# Designing a minibinder against a RatA family toxin

The target is a type II toxin-antitoxin system RatA family toxin from Gammaproteobacteria.

Target sequence: MREIRRSAIIPYPAEAMFDLVADVDAYIEFVPGCTLSRVESTERPDEVIVSLGLSQGGLSGQFTTRNRLQRPHRIHMTLVDGLFSELEGDWEIEALGDDGCRLDLTLRFAFSNRIKDMLLGPVFEQTCSRLVDAFVARAGELYGE

Starting binder sequence: MTPEKRKVYMRKYRREMREILKIQKAYFASAGENGFNSPEADAAMERAMARFERNLRRLKKEAE

Here is the predicted structure of the unmutated complex.
């Protein structure tokens, strides 16, 4: 079982940052290694099904999550299918004054066997650790000067 | 909050934000091959974030 926790201070309102993080269809435009990003609605208004494809260094994989949204503060992600044996994650967004927020990512995941874990584990950890930085950069492009 | 107090608050808030963003940018740039920093760098970044948040609370109180 691997765990990643990343935090960032964002000079934009929590609502704007939540909408950026929730716009999964756009991930293919700026998320490093992203080869597929798709969102499907469900009958629940607070839920989407998200499929992501990632490729780095000749290694690739896809996975699908169920995301439960509590705008503008939280997105909870659980595994539906894909390359992991376990995946659970949280985006948390806390307002800081009128114009800023703190973004927190927590992920826990595992692969089905030791060989996959040795090969894919470090690559996925690196991808996820860069994910928060990619969102910080994207927020600057969309909301900054 | 008076207009004058809001002006001072926003000036100080923007200064604090610029400083923490500079520290954060350096922290992200120093990550190792696996995308993570040393435990010492992580602790330093956490202290910087905590100081920033304390400073914001103080600025808000001064403006009230």
């Amino acid at each position: 079982m691997r765990e990643i926790r990343r935090s960032a201070i964002i000079p934009y309102p929590a609502e704007a940052m939540f909408d950026l993080v929730a716009d999964v269809d756009a991930y293919i435009e700026f998320v490093p290694g992203c080869t597929l990003s798709r969102v499907e609605s469900t009958e629940r208004p607070d839920e989407v099904i998200v499929s992501l494809g990632l490729s780095q260094g000749g290694l690739s994989g896809q996975f699908t999550t169920r995301n439960r949204l509590q705008r503008p503060h939280r997105i909870h992600m659980t595994l539906v299918d894909g390359l992991f044996s376990e995946l659970e994650g949280d985006w948390e967004i806390e307002a800081l004054g009128d114009d800023g927020c703190r973004l927190d990512l927590t992920l826990r995941f595992a692969f089905s066997n030791r060989i996959k874990d040795m090969l894919l584990g470090p690559v996925f950890e690196q991808t996820c650790s860069r994910l928060v930085d990619a969102f910080v950069a994207r927020a600057g492009e969309l909301y900054g000067e | 909050m008076t207009p004058e107090k809001r002006k001072v608050y926003m000036r100080k808030y923007r200064r604090e934000m610029r400083e923490i963003l500079k520290i954060q940018k350096a922290y992200f740039a120093s990550a190792g091959e696996n995308g993570f920093n040393s435990p010492e760098a992580d602790a330093a970044m956490e202290r910087a974030m905590a100081r920033f948040e304390r400073n914001l609370r103080r600025l808000k109180k001064e403006a009230e």

All structures and binding outcomes here are computed predictions, not experimental measurements.

## The binder's helices and connecting loop

The first variant applies N34I+F52W to the starting binder. N34, in the loop, grazes target E125, Q126 and S129, while F52, in helix 2, rests against target I9. With these replacements, binding is predicted to weaken greatly. No reliable bound arrangement emerges, so contacts cannot explain the loss. The starting binder remains the incumbent, the best design so far, on which each variant is built.

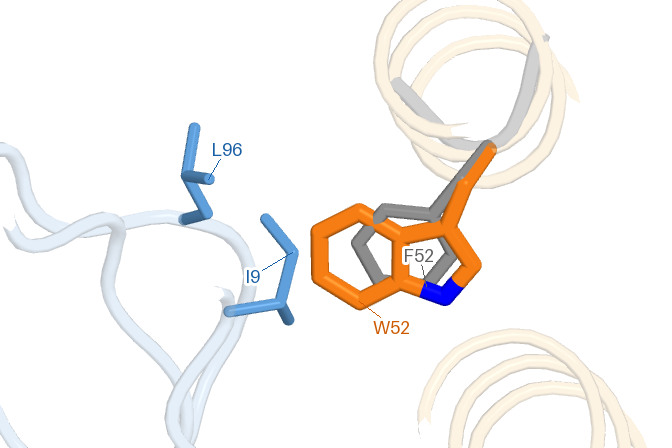
F52W beside target I9 and L96, with the old side chain gray, the new one orange and target residues blue. Throughout, dashed lines are the polar contacts of just the one model drawn; the text follows the consensus of the predictions, so the two can differ.

Next is L21A+F28W+N37D+L56I. In helix 1, L21 meets target P11, and F28 lies against target R6, A8 and D133. Loop residue N37 has no steady partner, and L56 in helix 2 brushes target L96. The predicted consequence for complex formation is a large loss. The binder's placement is uncertain, and no single replacement can be blamed.

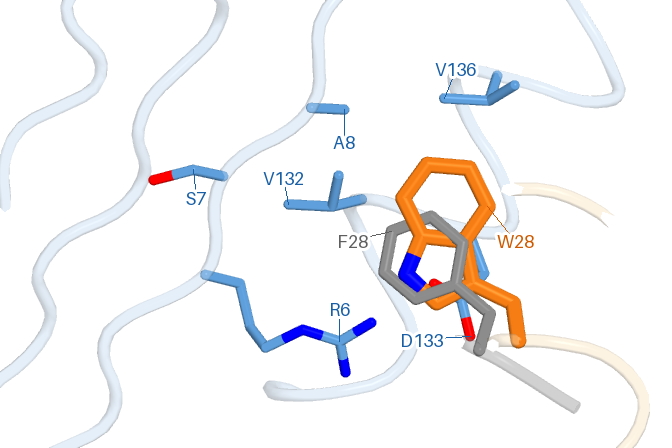
F28W among target R6, S7, A8, V132, D133 and V136.

L21F+E33A changes the leucine on target P11 and a loop glutamate with a backbone hydrogen bond to target Q126. Against the incumbent, it is predicted to be far worse. No dependable complex results; crowding near target P11 or an altered loop shape are possible causes.

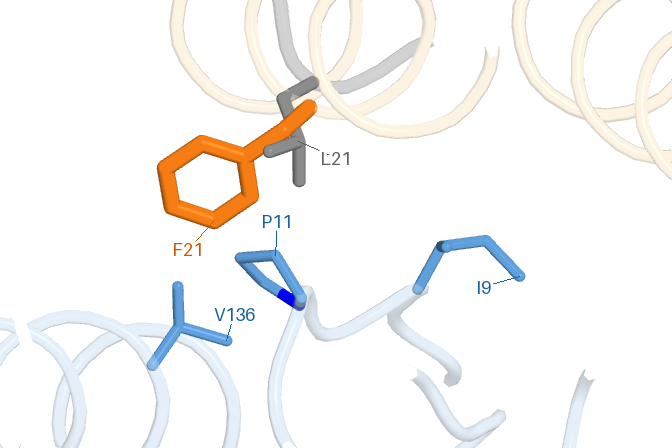
L21F near target I9, P11 and V136.

L21D+F28I revisits the side chains on target P11 and on target R6, A8 and D133. Modelled with the target, this variant seems a weaker binder. Its position is unresolved, though a charge beside proline and the removal of a broad ring could each impair nonpolar packing.

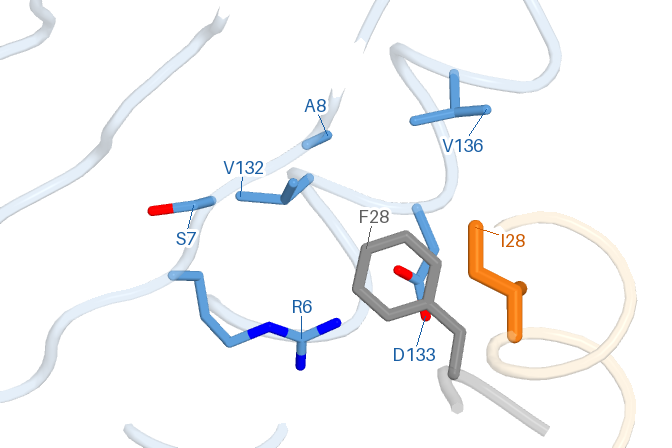
F28I with target R6, S7, A8, V132, D133 and V136.

In M10S+Q24V+F36K+M49I, the original M10 skims target D99, while Q24 touches target A8 and hydrogen-bonds to the backbone of target I9. Both sit in helix 1. Loop residue F36 leans on target I4 and S129, and M49 in helix 2 covers target S7, A8 and I9. When these replacements are applied, binding is expected to weaken sharply. No clear binding mode appears. Valine cannot make glutamine's side-chain hydrogen bond, which may contribute.

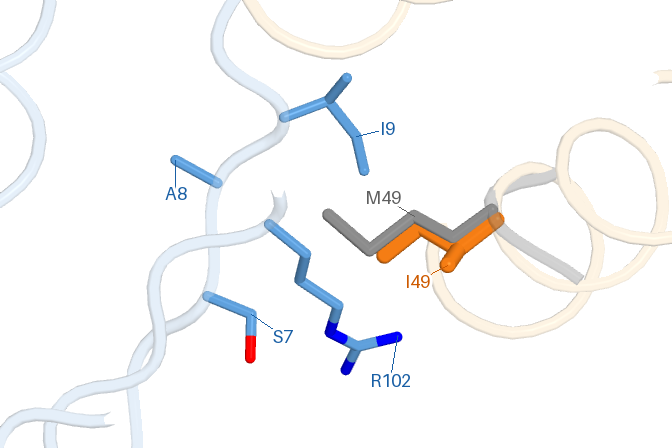
M49I, overlaid on the incumbent's pose, by target S7, A8, I9 and R102.

M49F+F52L changes two helix 2 residues that both contact target I9, in a strand. The computed effect on complex formation is a loss. Without a trustworthy structure the cause stays open, but keeping both positions hydrophobic is apparently not enough.

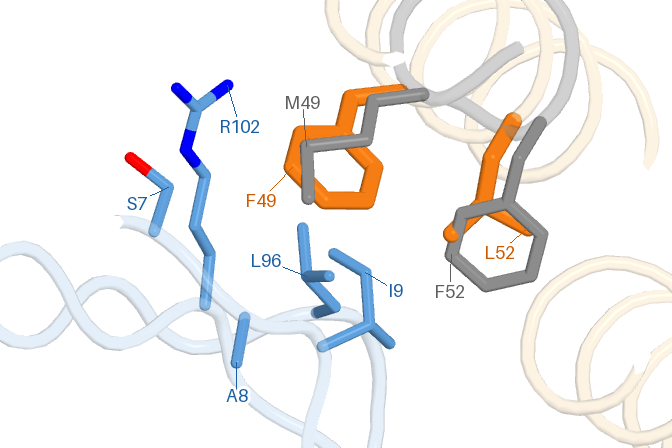
M49F+F52L facing target S7, A8, I9, L96 and R102.

Now consider Y9W+F28Y+F52Y+E53L. Y9 in helix 1 grazes target G97, F28 covers the patch around target A8, and F52 meets target I9. E53 in helix 2 touches target L96 and forms a salt bridge with target R102. The prediction is far worse than for the incumbent. The complex is poorly defined; losing the charge pair or burying new hydroxyls could be costly.

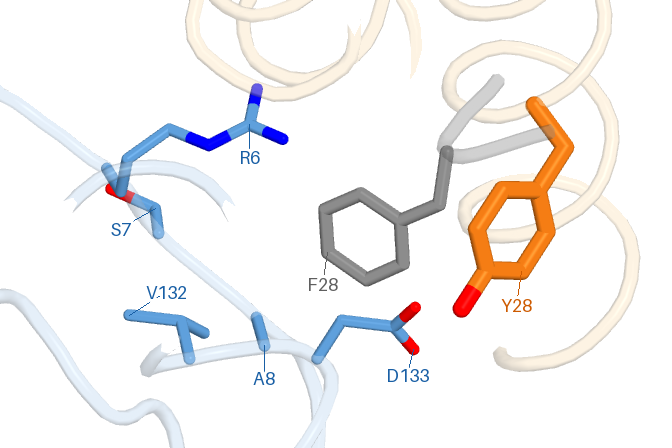
F28Y, overlaid on the incumbent's pose, near target R6, S7, A8, V132 and D133.

F28H+E53W replaces the ring over target A8 and the acid paired with target R102. In the model, this variant looks like a much weaker binder. It finds no convincing placement. Histidine is more polar than phenylalanine, and tryptophan cannot form a salt bridge, so either may matter.

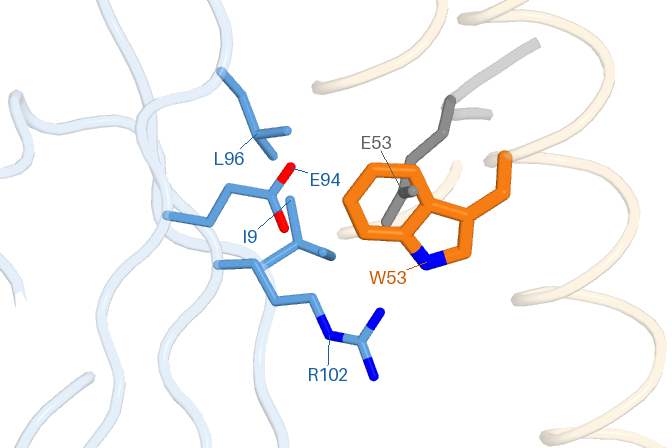
E53W beside target I9, E94, L96 and R102.

M17Y+F28Y+F36L+L56H alters M17, a helix 1 residue lying on target I9 and P11, along with the rings on target A8 and I4 and the leucine brushing target L96. With this set, predicted binding falls steeply. The geometry is too uncertain to say why.

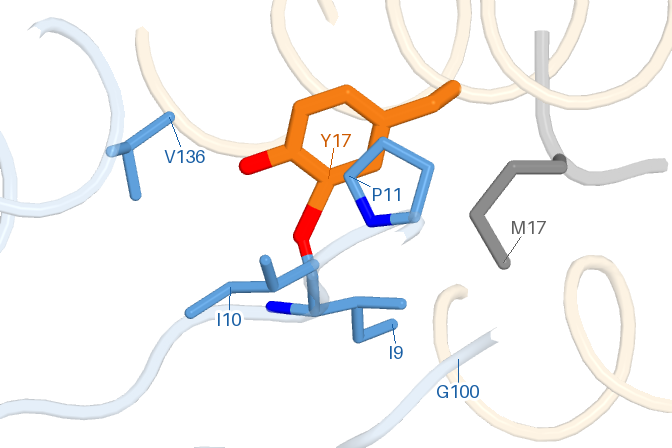
M17Y near target I9, I10, P11, G100 and V136.

## Along the target strand from S7 to I9

F36L+M49F changes the ring against target I4 and S129 and the methionine across target S7, A8 and I9. The predicted consequence for complex formation is essentially no difference, and the incumbent stays. L36 only brushes target S129, while F49 keeps methionine's partners. A ring thus seems to fit at binder position 49, which casts suspicion on F52L in the earlier M49F+F52L.

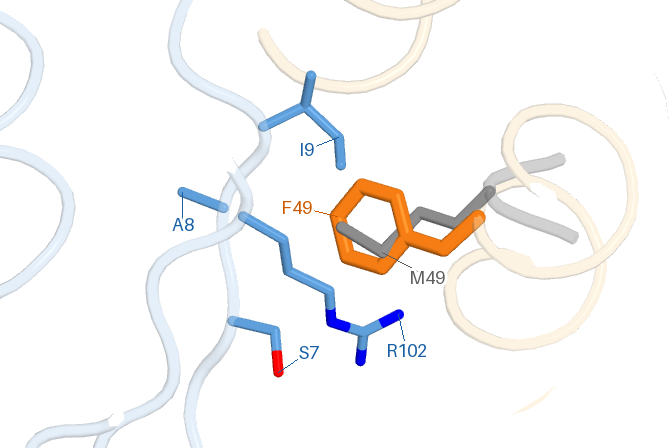
M49F facing target S7, A8, I9 and R102.

Q24M+F28K replaces the amide bonded to the backbone of target I9 and the ring on target R6, A8 and D133. Relative to the incumbent, it is computed to be far worse. No reliable complex is found. Methionine lacks the amide's hydrogen-bonding groups, and lysine may be repelled by target R6.

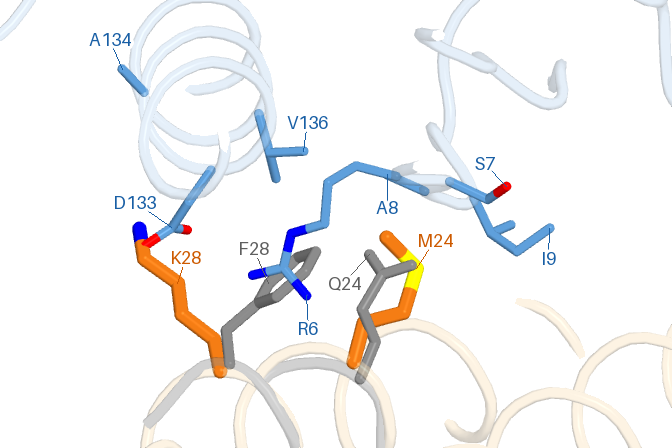
Q24M+F28K, overlaid on the incumbent's pose, with target R6 to I9, D133, A134 and V136.

In Y9H+I20K+E33D+N34V, the original I20 in helix 1 sits against target I9, and E33 has its backbone bond to target Q126. Y9 lightly touches target G97, as N34 does target E125, Q126 and S129. The modelled variant appears to bind much more weakly. Its placement is doubtful, but a charge beside hydrophobic target I9 is a plausible liability.

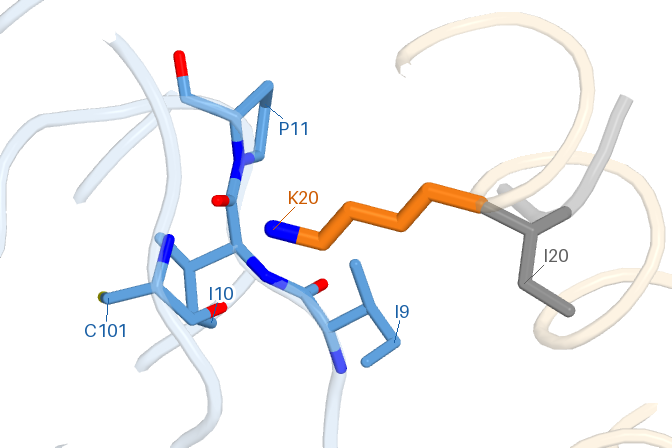
I20K, overlaid on the incumbent's pose, near target I9, I10, P11 and C101.

L21M+M49Y changes the leucine on target P11 and the methionine over target S7, A8 and I9. When this pair is applied, binding is predicted to strengthen greatly, and the variant becomes the incumbent. M21 reaches target I9 as well as P11. Y49 lies against target S7 and I9 and hydrogen-bonds to the backbone of target S7. A strand's exposed backbone offers polar partners, so tyrosine may supply an anchor that phenylalanine cannot. Neither replacement is tested alone, however.

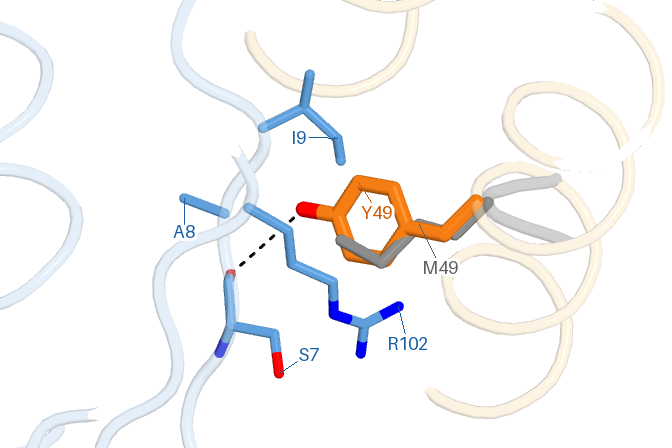
M49Y beside target S7, A8, I9 and R102.

## The loop and the interface rim

M10K+N34D is made with M21 and Y49 in place. M10 grazes target D99, and N34 grazes target Q126 and S129. The expected effect on complex formation is a gain, and both replacements carry forward. K10 has no steady target contact, whereas D34 makes a backbone hydrogen bond with target S129. Aspartate may settle the loop against the target helix, although lysine could also help through longer-range attraction to target D99.

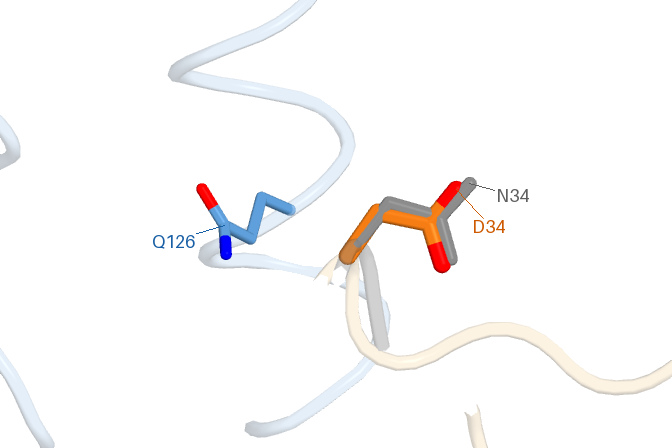
N34D near target Q126.

M21L+E33P+F36L+N37Q restores the original leucine and changes the loop. In the incumbent, M21 contacts only target P11, E33 has backbone hydrogen bonds with target Q126 and R130, F36 rests on target I4, E125 and S129, and N37 lacks a steady partner. Against that design, the variant is predicted to be better, and it takes over.

L21 keeps the contact with target P11, and Q37 hydrogen-bonds to target R6. P33 merely skims target Q126 and R130, as L36 does target E125 and S129. Elsewhere, binder K10 gains a salt bridge with target D99 and binder Y27 a hydrogen bond to target R6, while binder D34 and G35 lose their backbone bonds to target S129. Proline may stiffen the loop while the longer glutamine reaches the strand, but their contributions cannot be separated.

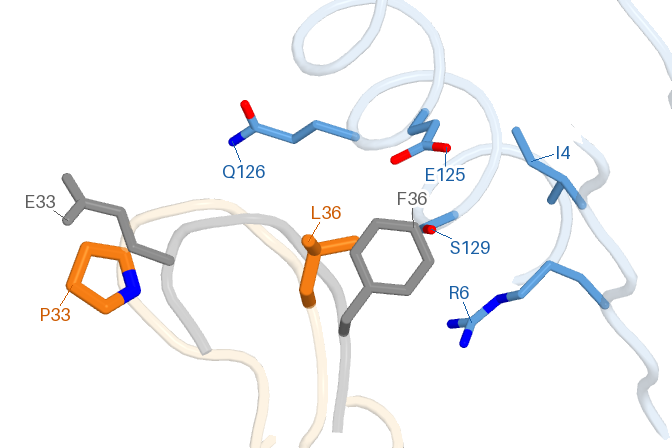
E33P+F36L with target I4, R6, E125, Q126 and S129.

E19A+A26G changes helix 1 residues that have no steady contact with the target. Modelled in the complex, this variant seems about equal as a binder, and it is not kept. Neither new residue engages the target, which probably explains the indifference.

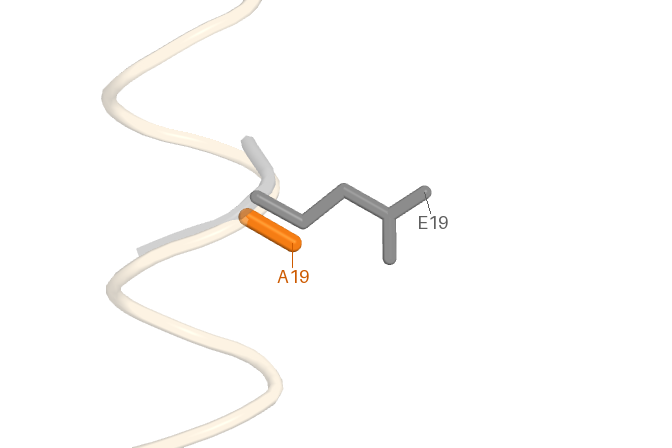
E19A, with no target residue close enough to draw.

## The interface as a whole

The best design overall carries M10K+E33P+N34D+F36L+N37Q+M49Y. It is predicted to bind far better than the starting binder, and its interface is modelled with confidence.

Final binder sequence: MTPEKRKVYKRKYRREMREILKIQKAYFASAGPDGLQSPEADAAMERAYARFERNLRRLKKEAE

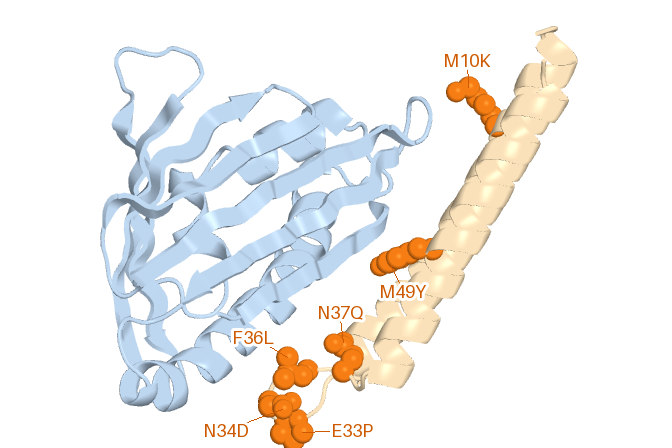
The whole final complex, with the target pale blue, the binder pale orange and side chains that differ from the start as orange spheres.

The predictions favor a hydrophobic cluster around target I9 and P11, supplied by binder M17, I20, L21 and F52. Binder F28 adds packing against target D133 and V136, and binder L56 against target L96.

They also favor side chains that both pack and hydrogen-bond to the target's backbone: binder Q24 to target I9, binder Y49 to target S7, and binder Y13 to target L96 and G100. Around these, the preferred design pairs binder K10 with target D99, the binder's acids E46 and E53 with target R102, and its polar Y27 and Q37 with target R6. The loop has some latitude, accepting P33 and L36 while D34 makes a backbone bond with target Q126.

The predictions argue against putting charges at binder positions 20 and 21, removing the Q24 amide or the E53 acid, and exchanging F28 or F52, even for other aromatics. These cautions are inferences, since each of those replacements is tried only alongside others.